Scientist: The target is a DUF86 domain-containing protein: MSNNRDLRDYLQDICDAIVDIRNFIKGMDQKAFSGDKKTVNAVIRSLEVIGEATKKIPPETRLMAPEVPWAEMAGMRDKLIHEYFGVDLDIVWETVQHDLTGLESEIKSLL

The starting minibinder is: MSEETREMMIEAARYLMRERGVKFIVAWKAIQEKMRELSPAEAVLELLRQEPVDDEEKRRIMEEAERLKNQ

Every structure and outcome here is computed, and none rests on a binding measurement.

The first candidate is R14A. In helix 1, the binder's Arg14 forms a salt bridge with the target's Glu94. What happens with alanine?

Colleague: Predicted binding is much weaker, and no reliable placement of the binder emerges. Alanine has neither the charge nor the reach to pair with Glu94, which suggests that the bridge is an important anchor.

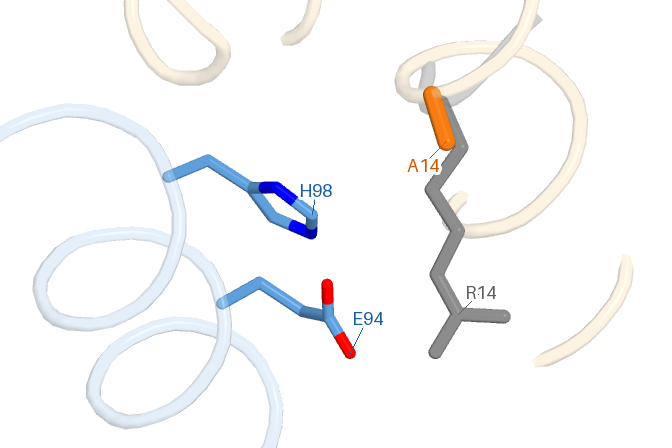
R14A near target Glu94 and His98, with the old side chain gray, the new one orange and target residues blue. The close-ups each come from a single predicted structure, whose polar contacts are dashed; the text goes by what most predictions agree on, which may be fewer bonds.

Scientist: In helix 2, binder Trp28 rests against target Ile91. How does W28Y fare?

Colleague: It is predicted to be neutral, so the starting design remains the incumbent. Tyrosine also meets Ile91, and its ring apparently covers this hydrophobic spot about as well.

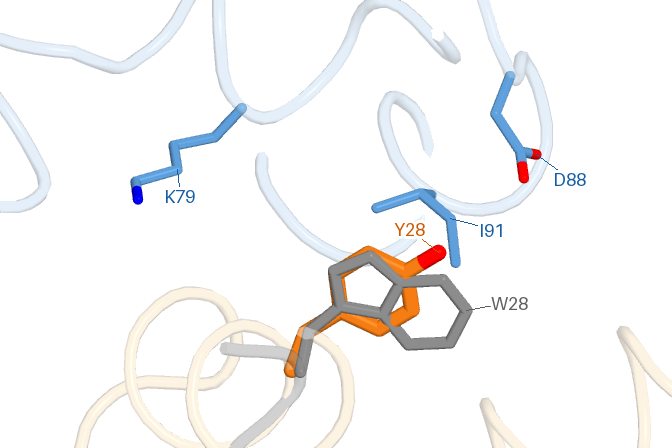
W28Y with target Lys79, Asp88 and Ile91.

Scientist: Ile25, also in the binder's helix 2, touches target Glu72, Lys79 and Leu80, while its backbone hydrogen-bonds to target Asp99. What about I25Y?

Colleague: That swap is expected to hurt. The modelled complex is too uncertain to show new contacts, but a long, rigid ring may fit poorly where compact isoleucine sits.

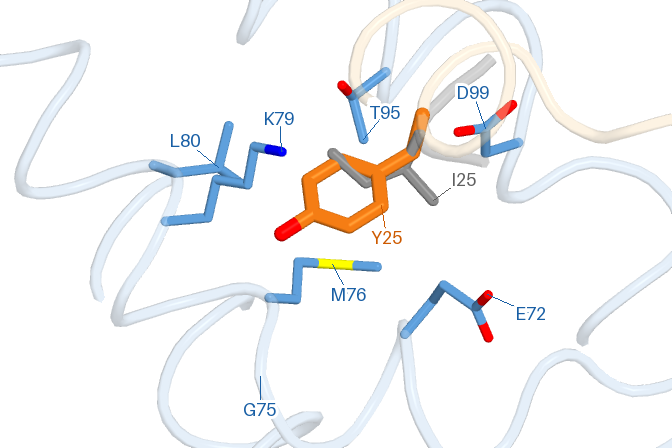
I25Y among target Glu72, Met76, Lys79, Leu80 and Asp99.

Scientist: Binder Arg6, in helix 1, lies against target Asp88 and Asp90 and makes a salt bridge with Asp88. What does R6D do?

Colleague: It is predicted to weaken binding greatly, leaving no trustworthy pose. Aspartate puts a negative charge beside acidic target residues, so attraction probably turns into repulsion.

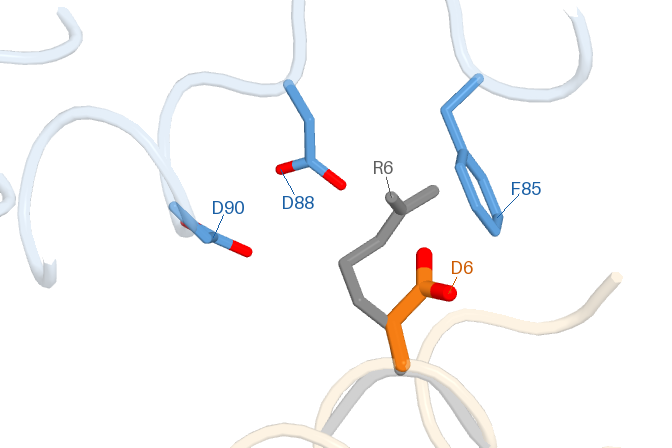
R6D laid onto the earlier design's pose, near target Phe85, Asp88 and Asp90.

Scientist: And R6K, beside the same aspartates?

Colleague: Predicted binding is stronger, and this candidate becomes the incumbent. Binder Lys6 forms salt bridges with both Asp88 and Asp90 of the target, although binder Ile10 loses its contact with Asp90. Since the charge is unchanged, the gain probably comes from geometry, with lysine's amine better placed to serve both carboxylates.

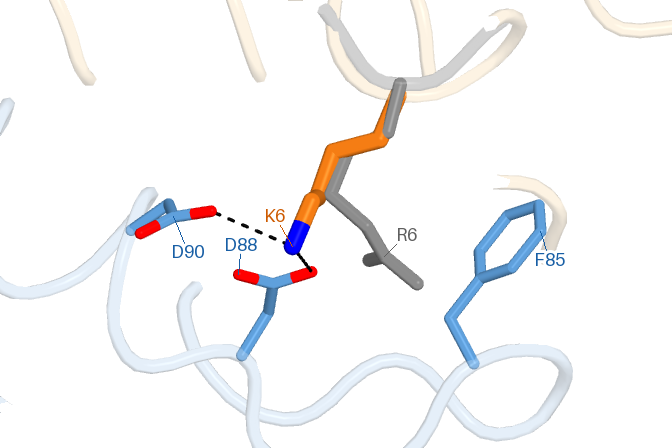
R6K beside target Phe85, Asp88 and Asp90.

Scientist: In that design, the binder's loop residue Lys23 contacts target Pro69 and Asp99 and hydrogen-bonds to the target backbone at Asp99 and Thr101. What comes of K23R?

Colleague: It is expected to reduce affinity. Arginine adds contact with target Leu103 but drops the bond to Thr101. Elsewhere, binder Phe24 leaves target Ile91, and binder Lys29 loses its salt bridge to target Glu72. Accommodating the larger charged group may shift the neighbouring helix.

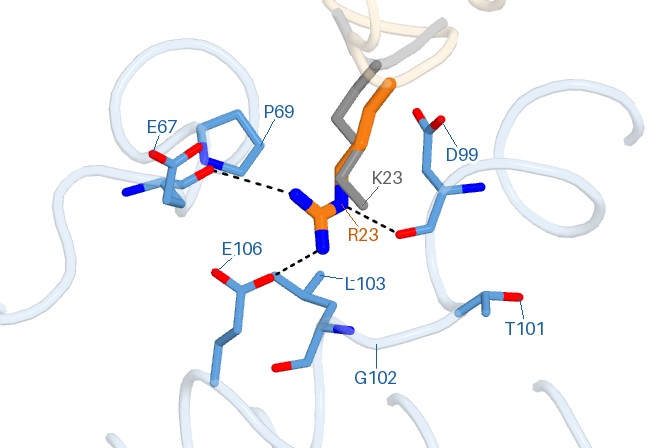
K23R with target Pro69, Asp99, Thr101 and Leu103.

Scientist: The incumbent's Lys29, in helix 2, touches target Glu72 and Lys79, pairing with the former's charge while sitting near the like charge of the latter. How about K29Q?

Colleague: This swap is predicted to strengthen binding and is carried forward with R6K. Gln29 still touches both residues and hydrogen-bonds to the backbone of Lys79, while binder Phe24 loses contact with target Ile91. Relief from repulsion, together with the new bond, plausibly outweighs the lost salt bridge.

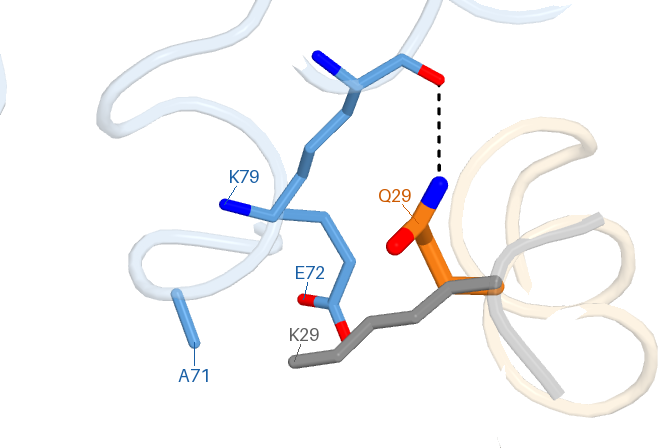
K29Q near target Ala71, Glu72 and Lys79.

Scientist: Binder Phe24, in helix 2, now sits against target Glu94 and Thr95, with its backbone bonded to target Asp99. What is the prediction for F24K?

Colleague: It is expected to hurt badly, and the binder has no dependable position on the target. Despite the acidic residues nearby, a flexible, charged chain seems unable to replace the ring's broad packing surface.

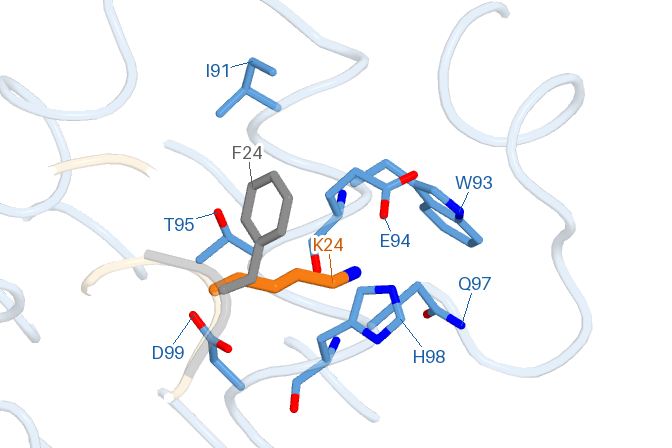
F24K laid onto the earlier design's pose, with target Glu94, Thr95, His98 and Asp99.

Scientist: What if that phenylalanine becomes leucine, F24L?

Colleague: Predicted binding is far weaker. Leu24 keeps the backbone bond and touches target Ile91, Glu94 and His98, but not Thr95. At target Asp90, packing by binder Ile10 replaces that by binder Lys6. Hydrophobicity alone appears insufficient at position 24, where the flat shape of the ring may matter.

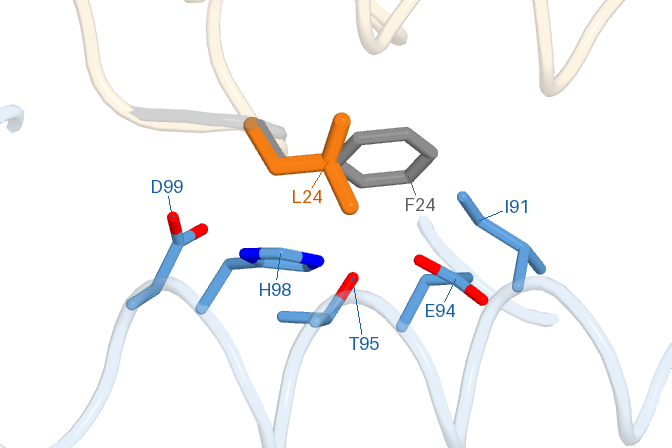
F24L among target Ile91, Glu94, Thr95 and His98.

Scientist: And F24V, putting valine by target Glu94 and Thr95?

Colleague: It is predicted to be strongly deleterious. Valine retains those contacts and the backbone bond, and also touches target Asp99. However, binder Lys6 loses its packing and salt bridge with target Asp90, as binder Ile10 moves toward that aspartate and binder Glu3 away. The smaller side chain may let the binder settle differently, disturbing helix 1.

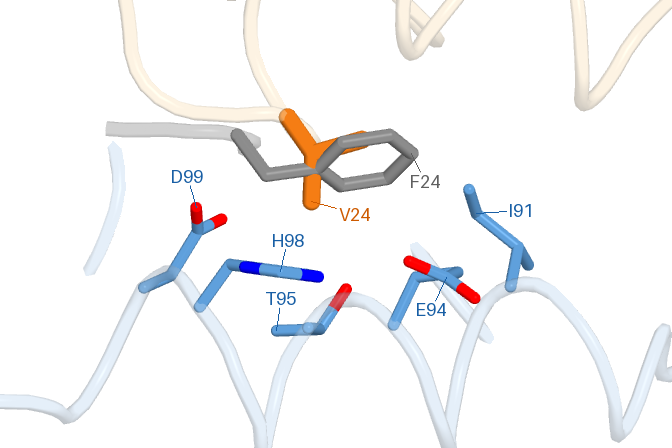
F24V with target Glu94, Thr95 and Asp99.

Scientist: F24N exchanges the same ring for a neutral amide. What follows?

Colleague: A large drop in affinity is expected, with no well-defined complex to inspect. Asparagine is small and costly to remove from water. Taken together, the charged, aliphatic and polar replacements suggest that this site needs aromatic bulk, and Phe24 stays.

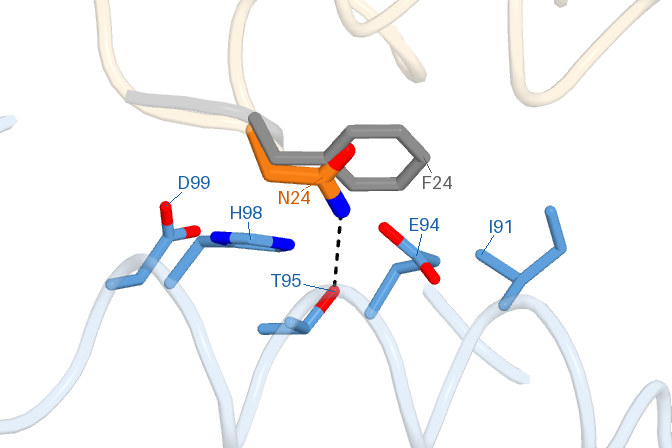
F24N near target Ile91, Glu94, Thr95 and Asp99.

Scientist: Binder Trp28 still leans on target Ile91. How does W28L compare with the incumbent?

Colleague: It is predicted to weaken binding sharply. Leucine still reaches Ile91, so the contacts alone don't explain the loss. It may cover less surface than tryptophan or tyrosine does.

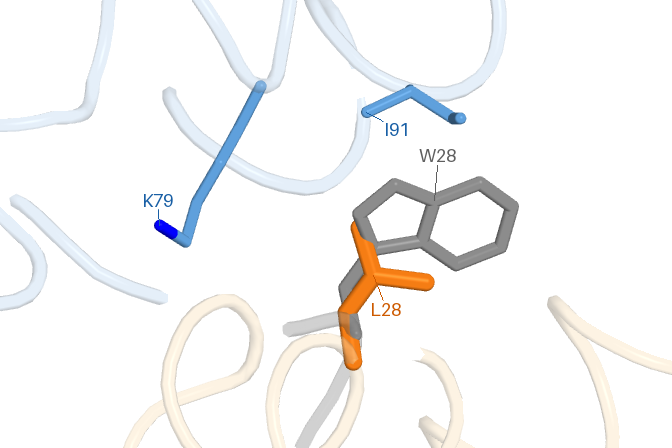
W28L beside target Lys79 and Ile91.

Scientist: Binder Ile25 currently contacts target Glu72 and Leu80 and keeps its backbone bond to target Asp99. What does I25R bring?

Colleague: Predicted binding is much weaker. The backbone bond survives and binder Phe24 regains target Ile91, but arginine lies against target Lys79 and Thr95 in place of Glu72 and Leu80. As with tyrosine, a longer, more polar side chain probably suits the hydrophobic spot at Leu80 poorly.

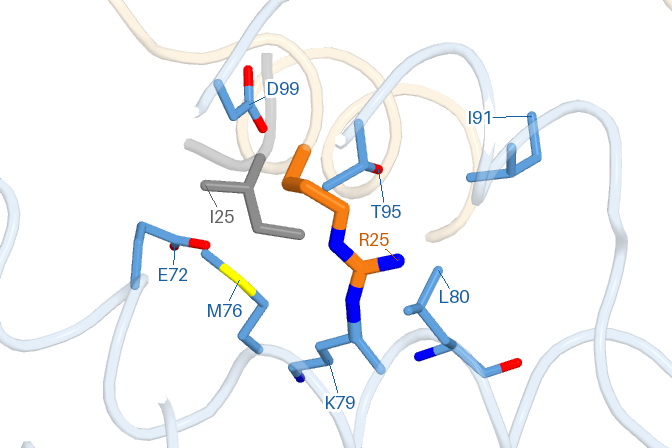
I25R among target Glu72, Lys79, Leu80 and Thr95.

Scientist: In helix 1, binder Met17 lies against target His98. What about M17L?

Colleague: The swap is expected to reduce affinity. Leu17 makes no lasting contact with the target, and binder Ile25 loses target Leu80. Methionine's longer, unbranched chain seems to supply the reach needed for the histidine ring.

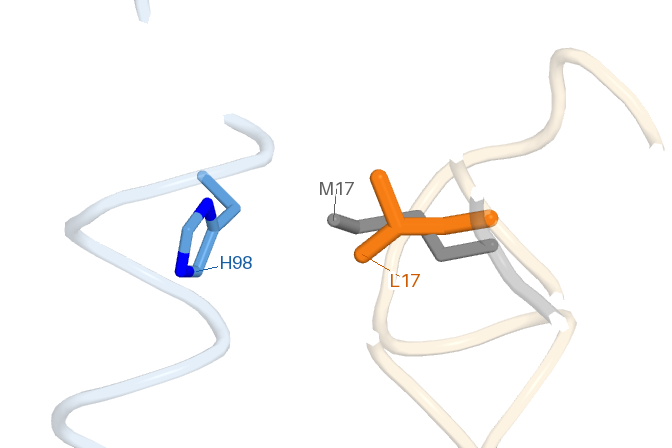
M17L with target His98.

Scientist: W28Q puts glutamine where the binder's tryptophan meets target Ile91. How does that turn out?

Colleague: It is predicted to be deleterious, although glutamine also touches Ile91. This fits a preference for an aromatic face here. The contacts don't reveal why glutamine costs less than leucine.

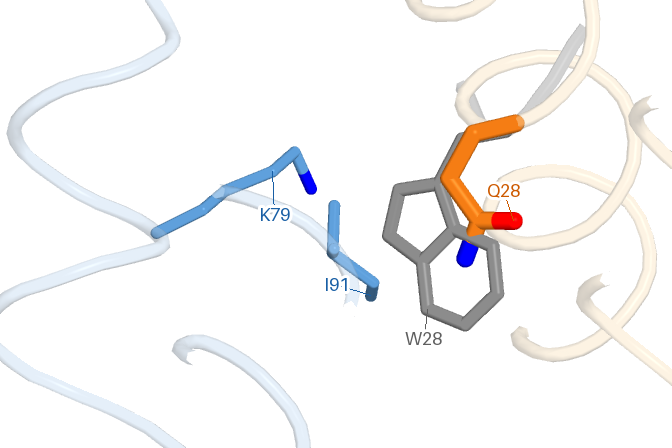
W28Q near target Lys79 and Ile91.

Scientist: Binder Val26, in helix 2, touches target Glu72. What is expected of V26Y?

Colleague: It is expected to hurt. Tyrosine keeps that contact, adds a hydrogen bond to Glu72 and reaches target Pro69, so the contacts offer no explanation. Perhaps fitting the ring and stripping water from the polar groups cost more than the new interactions return.

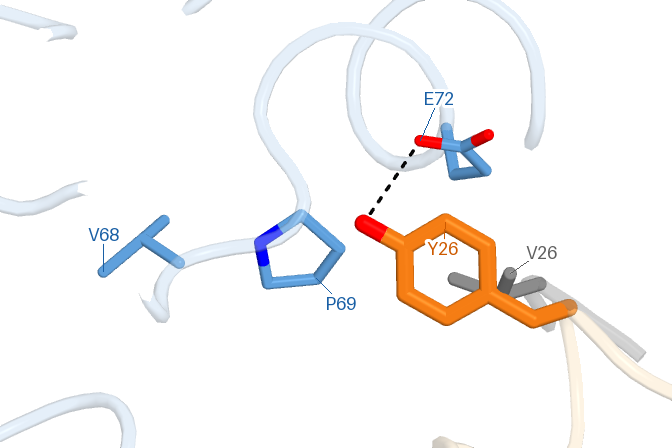
V26Y beside target Val68, Pro69 and Glu72.

Scientist: In the incumbent's loop, Lys23 now simply rests against target Pro69 and Asp99. What happens with K23Y?

Colleague: It is expected to enhance affinity, and it joins R6K+K29Q in the incumbent. Tyr23 keeps those contacts, extends to target Gly102 and Leu103, and hydrogen-bonds to the backbone of Gly102. The ring probably suits the nonpolar surfaces of proline and leucine, while glycine, lacking a side chain, leaves its backbone accessible to the hydroxyl.

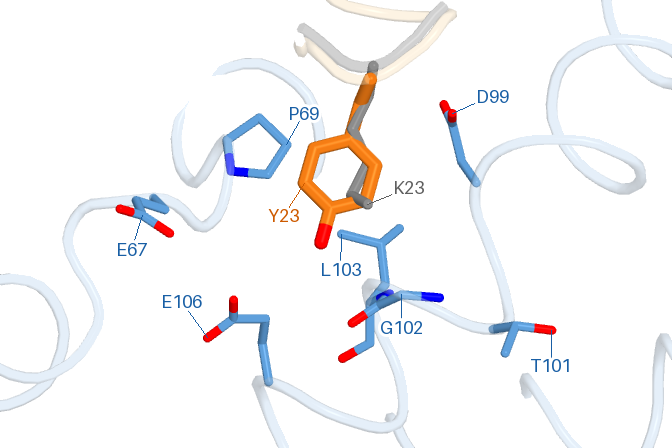
K23Y with target Pro69, Asp99, Gly102 and Leu103.

Scientist: With that tyrosine spanning target Pro69, Asp99, Gly102 and Leu103, what does Y23V do?

Colleague: Predicted binding is far weaker. Valine touches only Asp99, and the bond to Gly102 disappears. Binder Ile25 also loses target Met76, though binder Phe24 picks up target Ile91. Valine is presumably too short to span this patch.

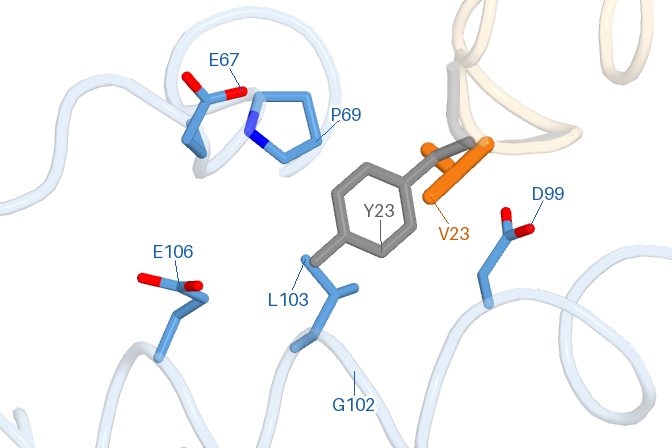
Y23V among target Pro69, Asp99, Gly102 and Leu103.

Scientist: Binder Ala30, in helix 2, has no persistent contact with the target. How does A30Q fare?

Colleague: Predicted binding is essentially unchanged, so alanine stays. Glutamine doesn't engage the target either, which probably explains the indifference. Binder Phe24 and Ile25 lose contact with target Thr95 and Leu80 respectively, at no evident cost.

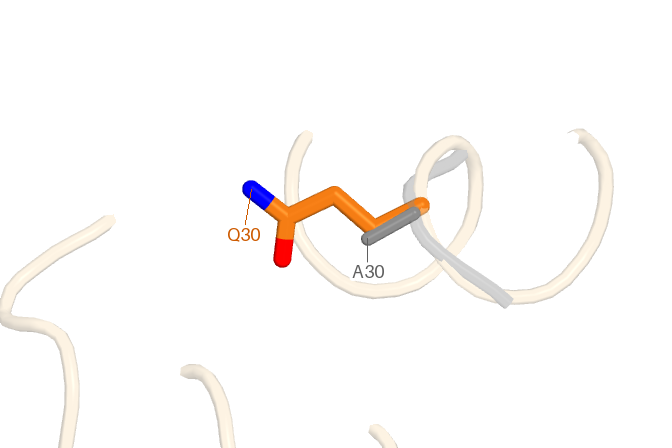
A30Q on the binder, with no target residue near enough to be drawn.

Scientist: Which design is best overall?

Colleague: The one carrying R6K+K23Y+K29Q. Its predicted binding is much stronger than that of the starting design, and its interface is modelled with confidence. Its sequence is: MSEETKEMMIEAARYLMRERGVYFIVAWQAIQEKMRELSPAEAVLELLRQEPVDDEEKRRIMEEAERLKNQ

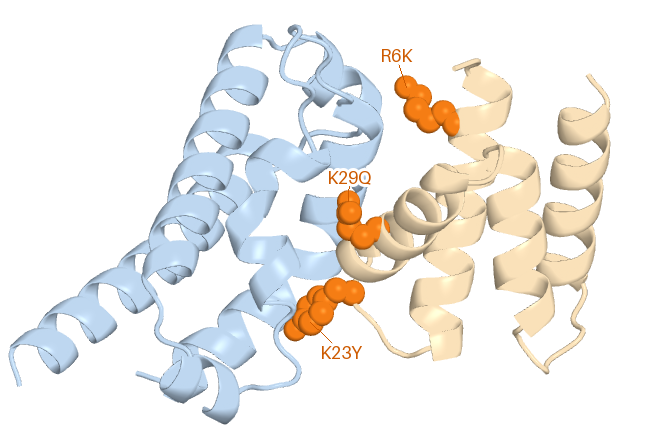
The final complex, with the target pale blue, the binder pale orange and the side chains of R6K+K23Y+K29Q as orange spheres.

Scientist: What does this target want from a binder?

Colleague: Along the binder's helix 1, the predictions favor positive charges facing the target's acidic residues: lysine at position 6 for Asp88 and Asp90, and arginine at 14 for Glu94. Methionine at 17 reaches target His98. In the loop, they favor tyrosine at 23, which covers target Pro69 and Leu103 and bonds to the backbone of Gly102.

In helix 2, they favor phenylalanine at 24 against target Glu94 and Thr95, and compact, hydrophobic isoleucine at 25 against target Met76 and Leu80, with both backbones bonded to target Asp99. Position 28 does best with tryptophan or tyrosine over target Ile91, and position 29 with neutral glutamine beside target Lys79.

The predictions argue against a negative charge at binder position 6, shorter side chains at 14 or 17, valine or arginine at 23, nonaromatic residues at 24 or 28, and bulky replacements at 25 or 26. They also caution against judging a swap by its contacts alone, since a side chain can keep or add contacts and still weaken predicted binding.